The target was an OmpA-like domain-containing protein from an Ignavibacteriota bacterium, possibly just one domain of it, and the binder was a nanobody. All structures and outcomes here came from a predictive model, so real binding may differ.

Target sequence: MYVVGHTDMTGGFEYNVGLSLKRAHAVVKALVNEYDIVAERLAGKGAGPLCPVGSNKNENGRKLNRRVELVEM

Starting nanobody: QVQLAESGGGLVQAGGSLRLSCAASGRTDRIAFVGWFRQAPGKERDFVAGILMSDDTTYYADSVKGRFTITRDNYKNTLYLQMDSLKPEDTAVYYCKGLLLSDDSPDVSFVWGQGTLVTVSS

A model of the two together, with the target as the first chain:
């Protein structure tokens, strides 16, 4: 299982890749430590701004892009 | 700012059912995960069930698997905890706890609701 962090397109690409990875790690840590989730091994990954689900041209779409997702492998 | 409010608690006989609600307001786009917790008298808060907001992946504590189901309103602001086959040991104050993302940093924060009381009588 992967927790994948995402960003909107605001700011630099390399910064957003780093931010998305750190976001994923923070969420994994919280799920384990604050919610006692141990059902599967969780690993954090960062996709930066590359996988938008909303338009980056307005704040409502950018809000949708600032997210984490669970990905099975 | 994000606020969570629980409702739907009450008194029910063992074997009965209740549905709790967790209503979210404010910057609800920041919520990555919501978990239900419960605190029985004299005990600590224990995780019950949770849901990842991006894809609705659910998690359950072993003590409630097969009896409790978390679901979500399609309009995205309310989560439900359907509690079936209730037992006296399910008696507790139930809370929802949101995991919040920051817009511009990797930091996370948390928000709790005020709680709703569930009493299961024998």
């Amino acid at each position: 299982m992967y927790v994948v962090g995402h960003t909107d397109m605001t700011g630099g690409f390399e910064y957003n890749v780093g931010l998305s990875l750190k976001r994923a790690h923070a969420v994994v840590k919280a799920l384990v430590n604050e919610y006692d989730i141990v059902a599967e091994r969780l690993a954090g990954k960062g996709a930066g701004p590359l996988c938008p689900v909303g338009s980056n041209k307005n704040e409502n779409g950018r809000k949708l892009n600032r997210r984490v997702e669970l990905v099975e492998m | 700012q994000v606020q969570l409010a629980e409702s739907g608690g009450g008194l029910v006989q063992a074997g009965g059912s209740l549905r709790l609600s967790c209503a979210a307001s404010g910057r609800t786009d920041r919520i990555a995960f919501v978990g239900w917790f419960r605190q029985a008298p004299g005990k600590e808060r224990d995780f019950v069930a949770g849901i990842l907001m991006s894809d609705d992946t659910t998690y359950y504590a072993d003590s409630v698997k097969g009896r409790f189901t978390i679901t979500r309103d399609n309009y995205k602001n309310t989560l439900y905890l359907q509690m079936d086959s209730l037992k006296p040991e399910d008696t507790a104050v139930y809370y929802c706890k949101g995991l919040l993302l920051s817009d511009d940093s990797p930091d996370v924060s948390f928000v709790w609701g005020q709680g709703t009381l569930v009493t299961v009588s024998s």

Numbering runs sequentially along each chain, not by an antibody scheme. The starting design laid CDR3 along the target's helical face, from Y15 to Y35, and reached target R66. Binder F33, F37, F47, K97, L99 and F110 gathered around target Y35, with K97 also forming a salt bridge to target E34. CDR2 met the target strand at V68 to L70, while CDR1 touched target K63.

Each trial was built on the running best and compared with it, and only gains were carried forward.

## Trial 1: positions 101 and 106

L101P and P106G, both in CDR3, brought a large predicted loss. The leucine had lain against target R23, R67 and V68, whereas proline reached R23 and V27. Glycine only grazed target L19 and K22, where P106 had rested. Reduced packing and altered loop flexibility could both have contributed.

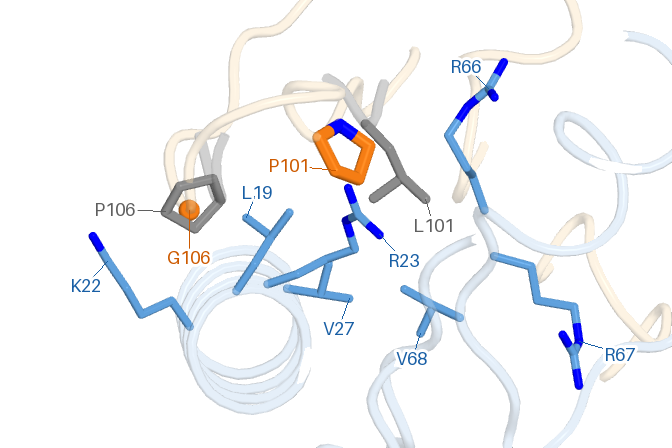
L101P and P106G near target L19, K22, R23 and R67, with old side chains gray, new ones orange and target residues blue. The close-ups each come from a single predicted structure, whose polar contacts are dashed; the text follows the consensus of the predictions, so the two can differ.

## Trial 2: positions 57 and 59

In CDR2, T57R with Y59V gave a predicted gain and became the running best. Arginine kept threonine's contact with target L70, reached M1 and formed a salt bridge with E72. Valine touched target I37, as tyrosine had. The long, positive side chain plausibly suited this acidic edge, though the replacements were not tested separately.

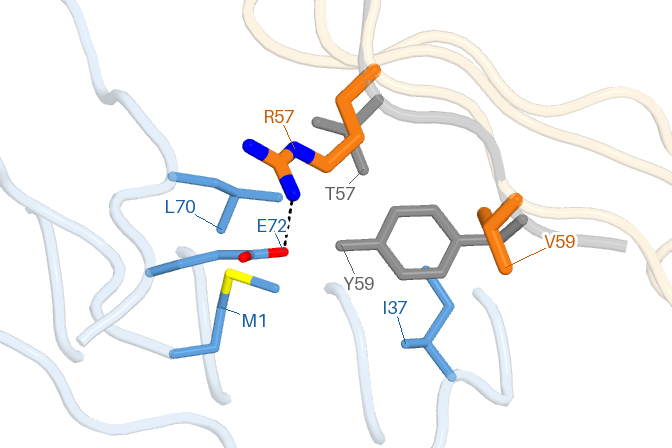
T57R and Y59V with target M1, I37, L70 and E72.

## Trial 3: positions 29 and 99

A predicted loss followed D29Y in CDR1 and L99I in CDR3. Tyrosine, like aspartate, leaned on target K63. Isoleucine retained contact with target A30, L31 and Y35, but the hydrogen bond from the binder's backbone to Y35 disappeared. Branching close to the backbone may have disturbed that geometry.

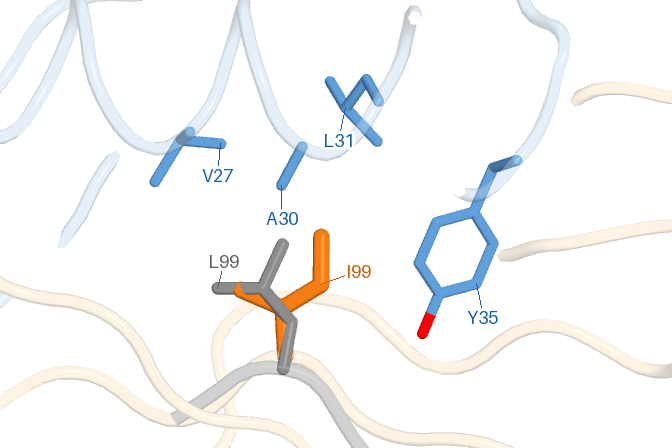
L99I beside target V27, A30, L31 and Y35.

## Trial 4: positions 103 and 104

The CDR3 replacements D103N and D104Y produced a predicted gain, and both were kept. Asparagine traded a salt bridge with target R66 for a hydrogen bond, and its backbone bonded to target R23. D104 had offered only a backbone hydrogen bond to target Y15. Tyrosine preserved it while adding packing and hydrogen bonds with target D8, T10 and R66. A large ring with a hydroxyl seemed well matched to this polar patch, although the credit belonged to the pair.

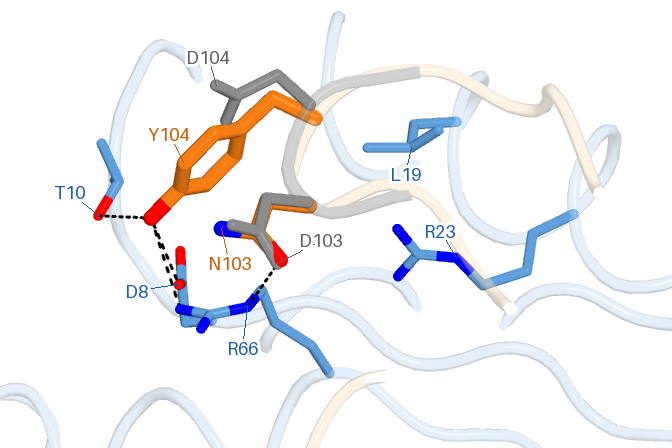
D103N and D104Y with target D8, T10, R23 and R66.

## Trial 5: positions 104 and 105

Y104E and S105T in CDR3 led to a predicted loss. Glutamate held the backbone bond to target Y15 but gave up tyrosine's contacts with D8, T10 and R66. Position 105 stayed peripheral with either residue, making the missing ring the likelier cause.

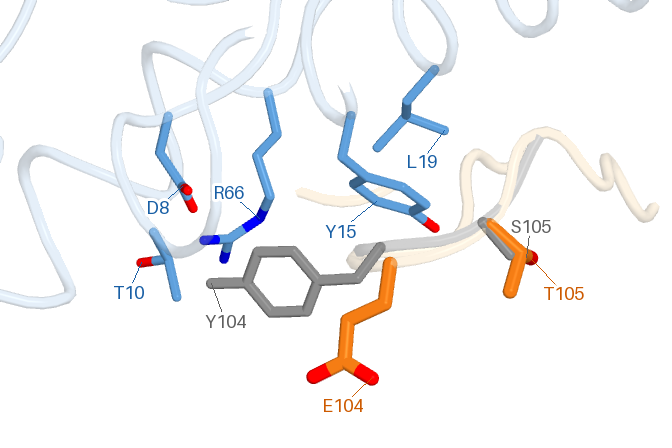
Y104E and S105T near target D8, T10, Y15 and R66.

## Trial 6: positions 52 and 55

With L52M and D55S in CDR2, the prediction was essentially unchanged, so neither was adopted. Methionine covered target V68 and L70 as leucine had, though it missed E69. Position 55 only brushed target L70 before and after. One flexible hydrophobic side chain apparently stood in for another.

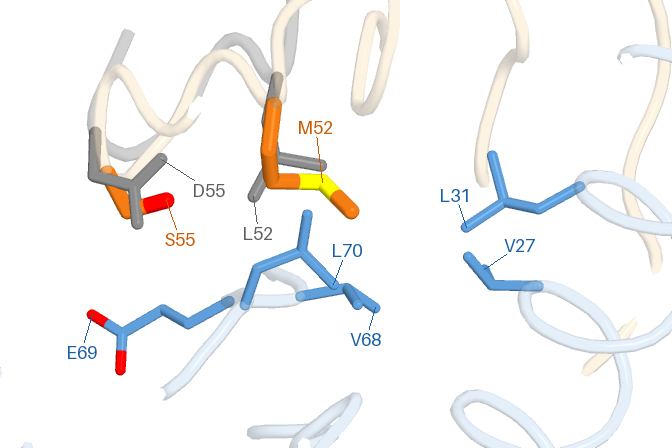
L52M and D55S near target V68, E69 and L70.

## Trial 7: positions 32 and 104

Combining A32D in CDR1 with Y104D in CDR3 caused a large predicted loss. D32 hydrogen-bonded to the backbone of target V68, which alanine had scarcely reached. Restoring aspartate at 104 left only the backbone bond to target Y15, and binder D29 lost a salt bridge with target R66. Removing the ring probably hurt, and placing a charge beside hydrophobic V68 may have added to the cost.

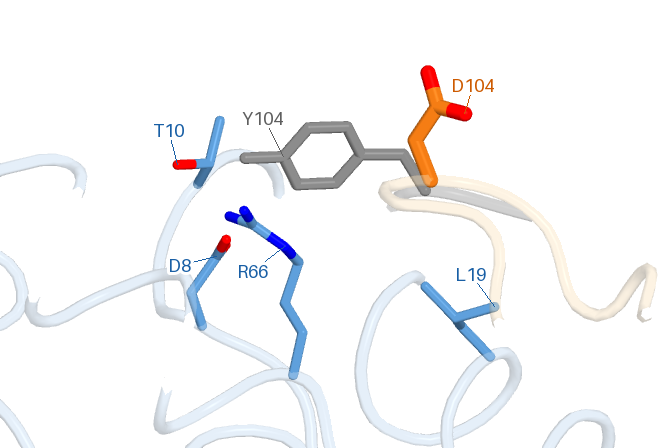
Y104D with target D8, T10, L19 and R66.

## Trial 8: positions 103 and 105

The predicted loss from N103L and S105G in CDR3 was large. Leucine still touched target R66, but the hydrogen bonds to R66 and R23 were gone. Glycine, like serine, made little contact. Neighbouring binder Y104 also lost target D8 and its hydrogen bond to T10, suggesting that asparagine, serine or both had helped position the ring.

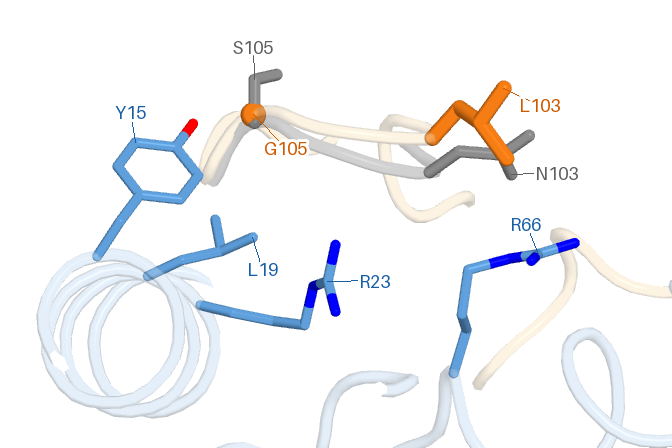
N103L and S105G near target Y15, L19, R23 and R66.

## Trial 9: positions 101 and 106

L101Y together with P106D in CDR3 resulted in a large predicted loss. The model could not place this binder reliably, so the new contacts were unknown. Leucine had rested against target R23 and R67, and proline against L19 and K22. Extra bulk or a less constrained loop might have spoiled that fit.

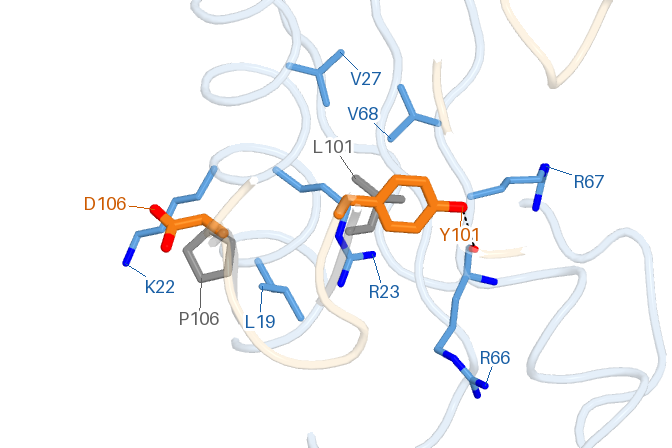
L101Y and P106D with target L19, K22, R23 and R67.

## Trial 10: positions 98 and 99

G98A and L99V, early in CDR3, also registered a large predicted loss. Alanine, like glycine, hardly met target Y35. The shorter valine kept target A30 and Y35 but lost V27 and the backbone hydrogen bond to Y35, and binder F110 lost contact with that tyrosine too. Valine branches near the backbone as isoleucine does, which could explain why the same bond failed with both.

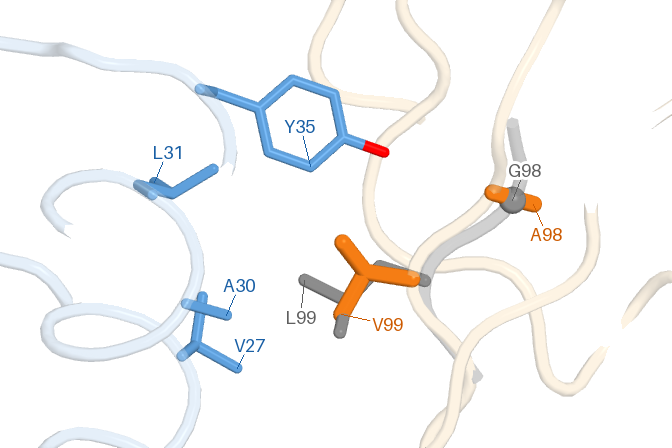
G98A and L99V beside target V27, A30, L31 and Y35.

## Trial 11: positions 54 and 59

S54P and V59Y in CDR2 yielded a predicted gain and entered the running best. Proline gave up serine's contact with target R67 and its hydrogen bond to the V68 backbone, settling against E69 instead. The restored tyrosine touched target I37 and hydrogen-bonded to E40. Nearby, binder D55 now met target E69 and L70 and bonded to the L70 backbone, while binder R57 lost its salt bridge with E72. Proline may have steadied a useful loop shape, but its share could not be separated from tyrosine's.

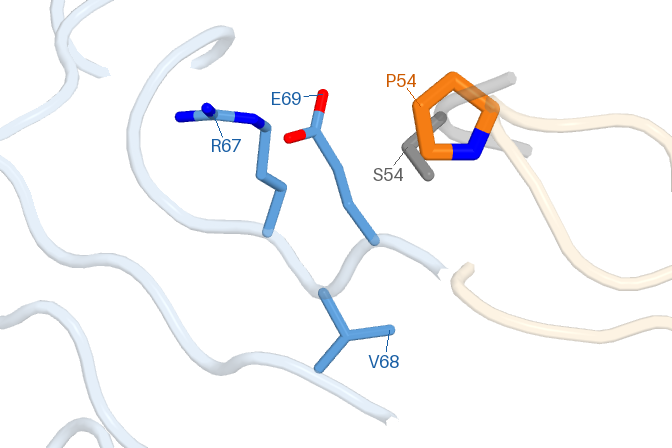
S54P beside target R67, V68 and E69.

## Trial 12: positions 98 and 99

For G98L with L99I in CDR3, the outcome was a large predicted loss. No dependable binding arrangement emerged. Glycine had sat at the fringe of target Y35, while L99 had contacted V27, A30 and Y35. A bulky residue at 98 may have crowded the loop, compounding any cost of isoleucine.

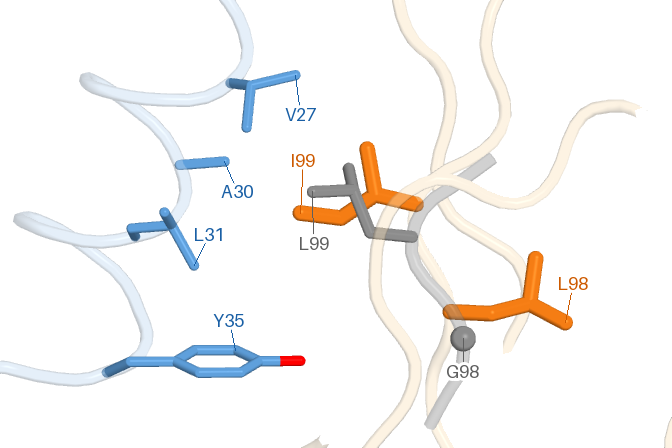
G98L and L99I with target V27, A30, L31 and Y35.

## Trial 13: positions 54 and 101

Pairing P54I in CDR2 with L101N in CDR3 gave a large predicted loss. The modelled placement was too uncertain to read contacts from. Proline had touched target E69, and leucine R23 and R67. A short polar residue could be a poor partner for the arginines' hydrocarbon stems, but the change in CDR2 might equally have been responsible.

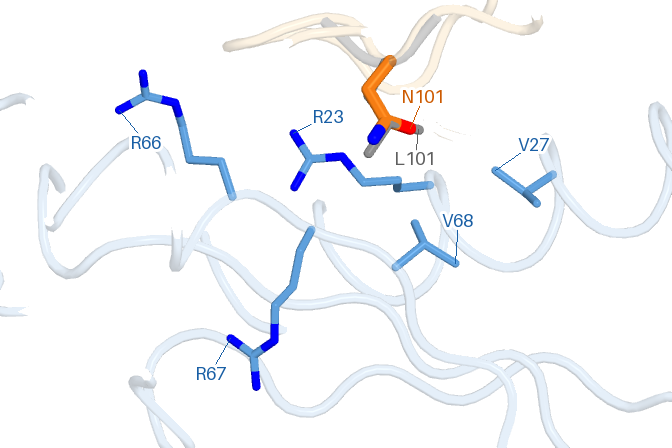
L101N with target R23, V27, R66, R67 and V68.

## Trial 14: positions 55 and 57

A large predicted loss came with D55Y and R57M in CDR2. Tyrosine hydrogen-bonded to target E69 but abandoned L70 and its backbone. Arginine had spanned target M1, E40 and L70, by now forming its salt bridge with E40, whereas neutral methionine retained only L70. The loop thus seemed to lose two polar anchors at once.

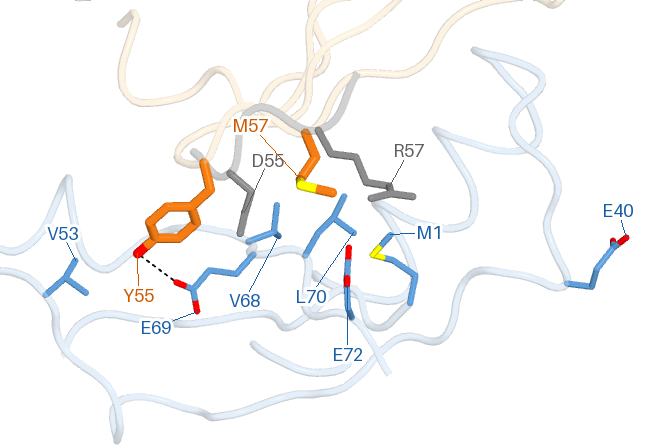
D55Y and R57M near target M1, E40, E69 and L70.

## Trial 15: positions 29 and 55

D29L in CDR1 and D55G in CDR2 amounted to a predicted loss. Leucine kept the contact with target K63 and added L64. Glycine made no lasting contact, forfeiting target E69, L70 and the bond to the L70 backbone. The added hydrophobic contact apparently did not compensate.

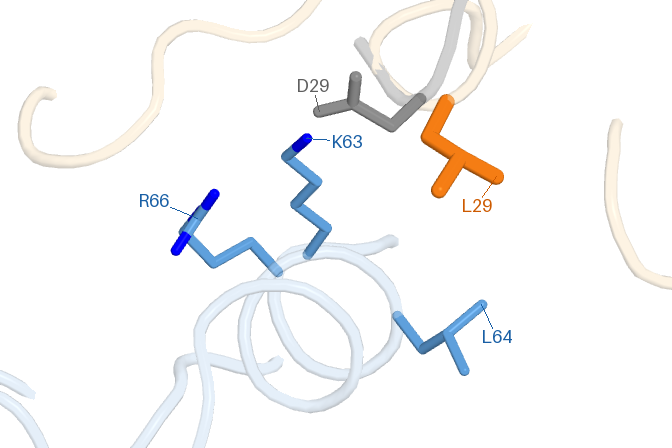
D29L beside target K63, L64 and R66.

## Trial 16: positions 35 and 55

G35V in CDR1 and D55N in CDR2 incurred a large predicted loss. Valine pressed against target Y35, which glycine had only skimmed, while binder F47 lost contact with it. Asparagine hydrogen-bonded to target E69 instead of the L70 backbone. Crowding around Y35 or a shifted CDR2 could each explain the result.

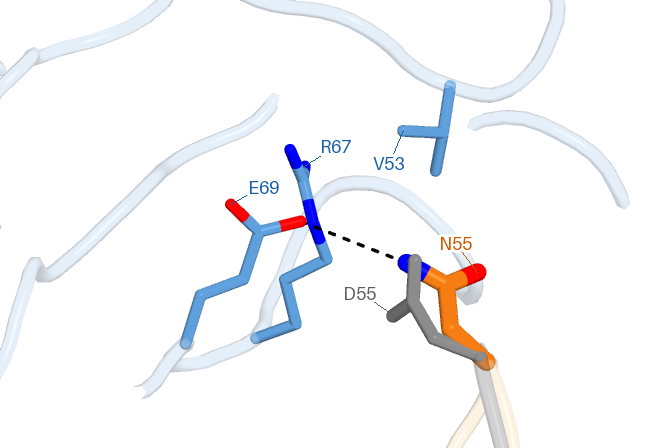
D55N with target V53, R67 and E69, the old binder overlaid on the new pose.

## The final design

The best design came from trial 11 and differed from the start by S54P, T57R, D103N and D104Y. Its overall predicted gain was large, and its interface was modelled with confidence.

Final nanobody: QVQLAESGGGLVQAGGSLRLSCAASGRTDRIAFVGWFRQAPGKERDFVAGILMPDDRTYYADSVKGRFTITRDNYKNTLYLQMDSLKPEDTAVYYCKGLLLSNYSPDVSFVWGQGTLVTVSS

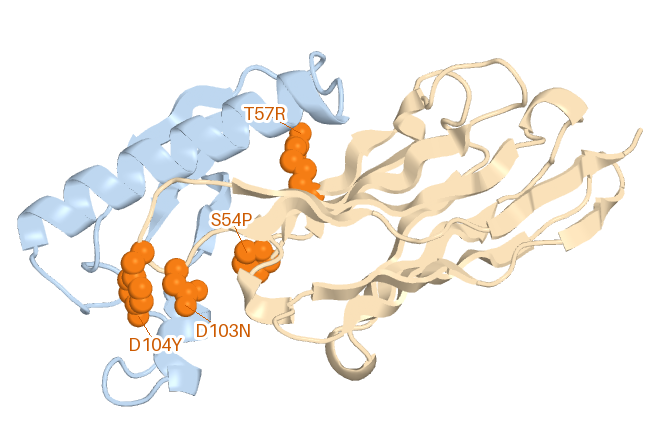
The final complex, with the target pale blue, the binder pale orange and side chains that differ from the start as orange spheres.

## What the predictions favored

Because replacements came in pairs, these preferences remain inferences. Around target Y35, the predictions favored keeping the binder's phenylalanines at 33, 37, 47 and 110, along with K97 opposite target E34, though none was varied. They also favored leucine at 99 and glycines at 35 and 98.

Farther along CDR3, the preferred pattern was leucine at 101 against target R23 and R67, a hydrogen-bonding asparagine at 103, tyrosine at 104 against target D8, T10 and R66, and proline at 106 over target L19 and K22. In CDR2, it was leucine or methionine at 52, proline at 54, aspartate at 55 for the target L70 backbone, and arginine at 57 and tyrosine at 59 facing target E40. Position 55 tolerated serine before that backbone bond formed, but every later replacement there accompanied a predicted loss.

The predictions argued against added bulk beside target Y35, branching near the backbone at binder 99, acidic residues at 104, and giving up L101 or P106.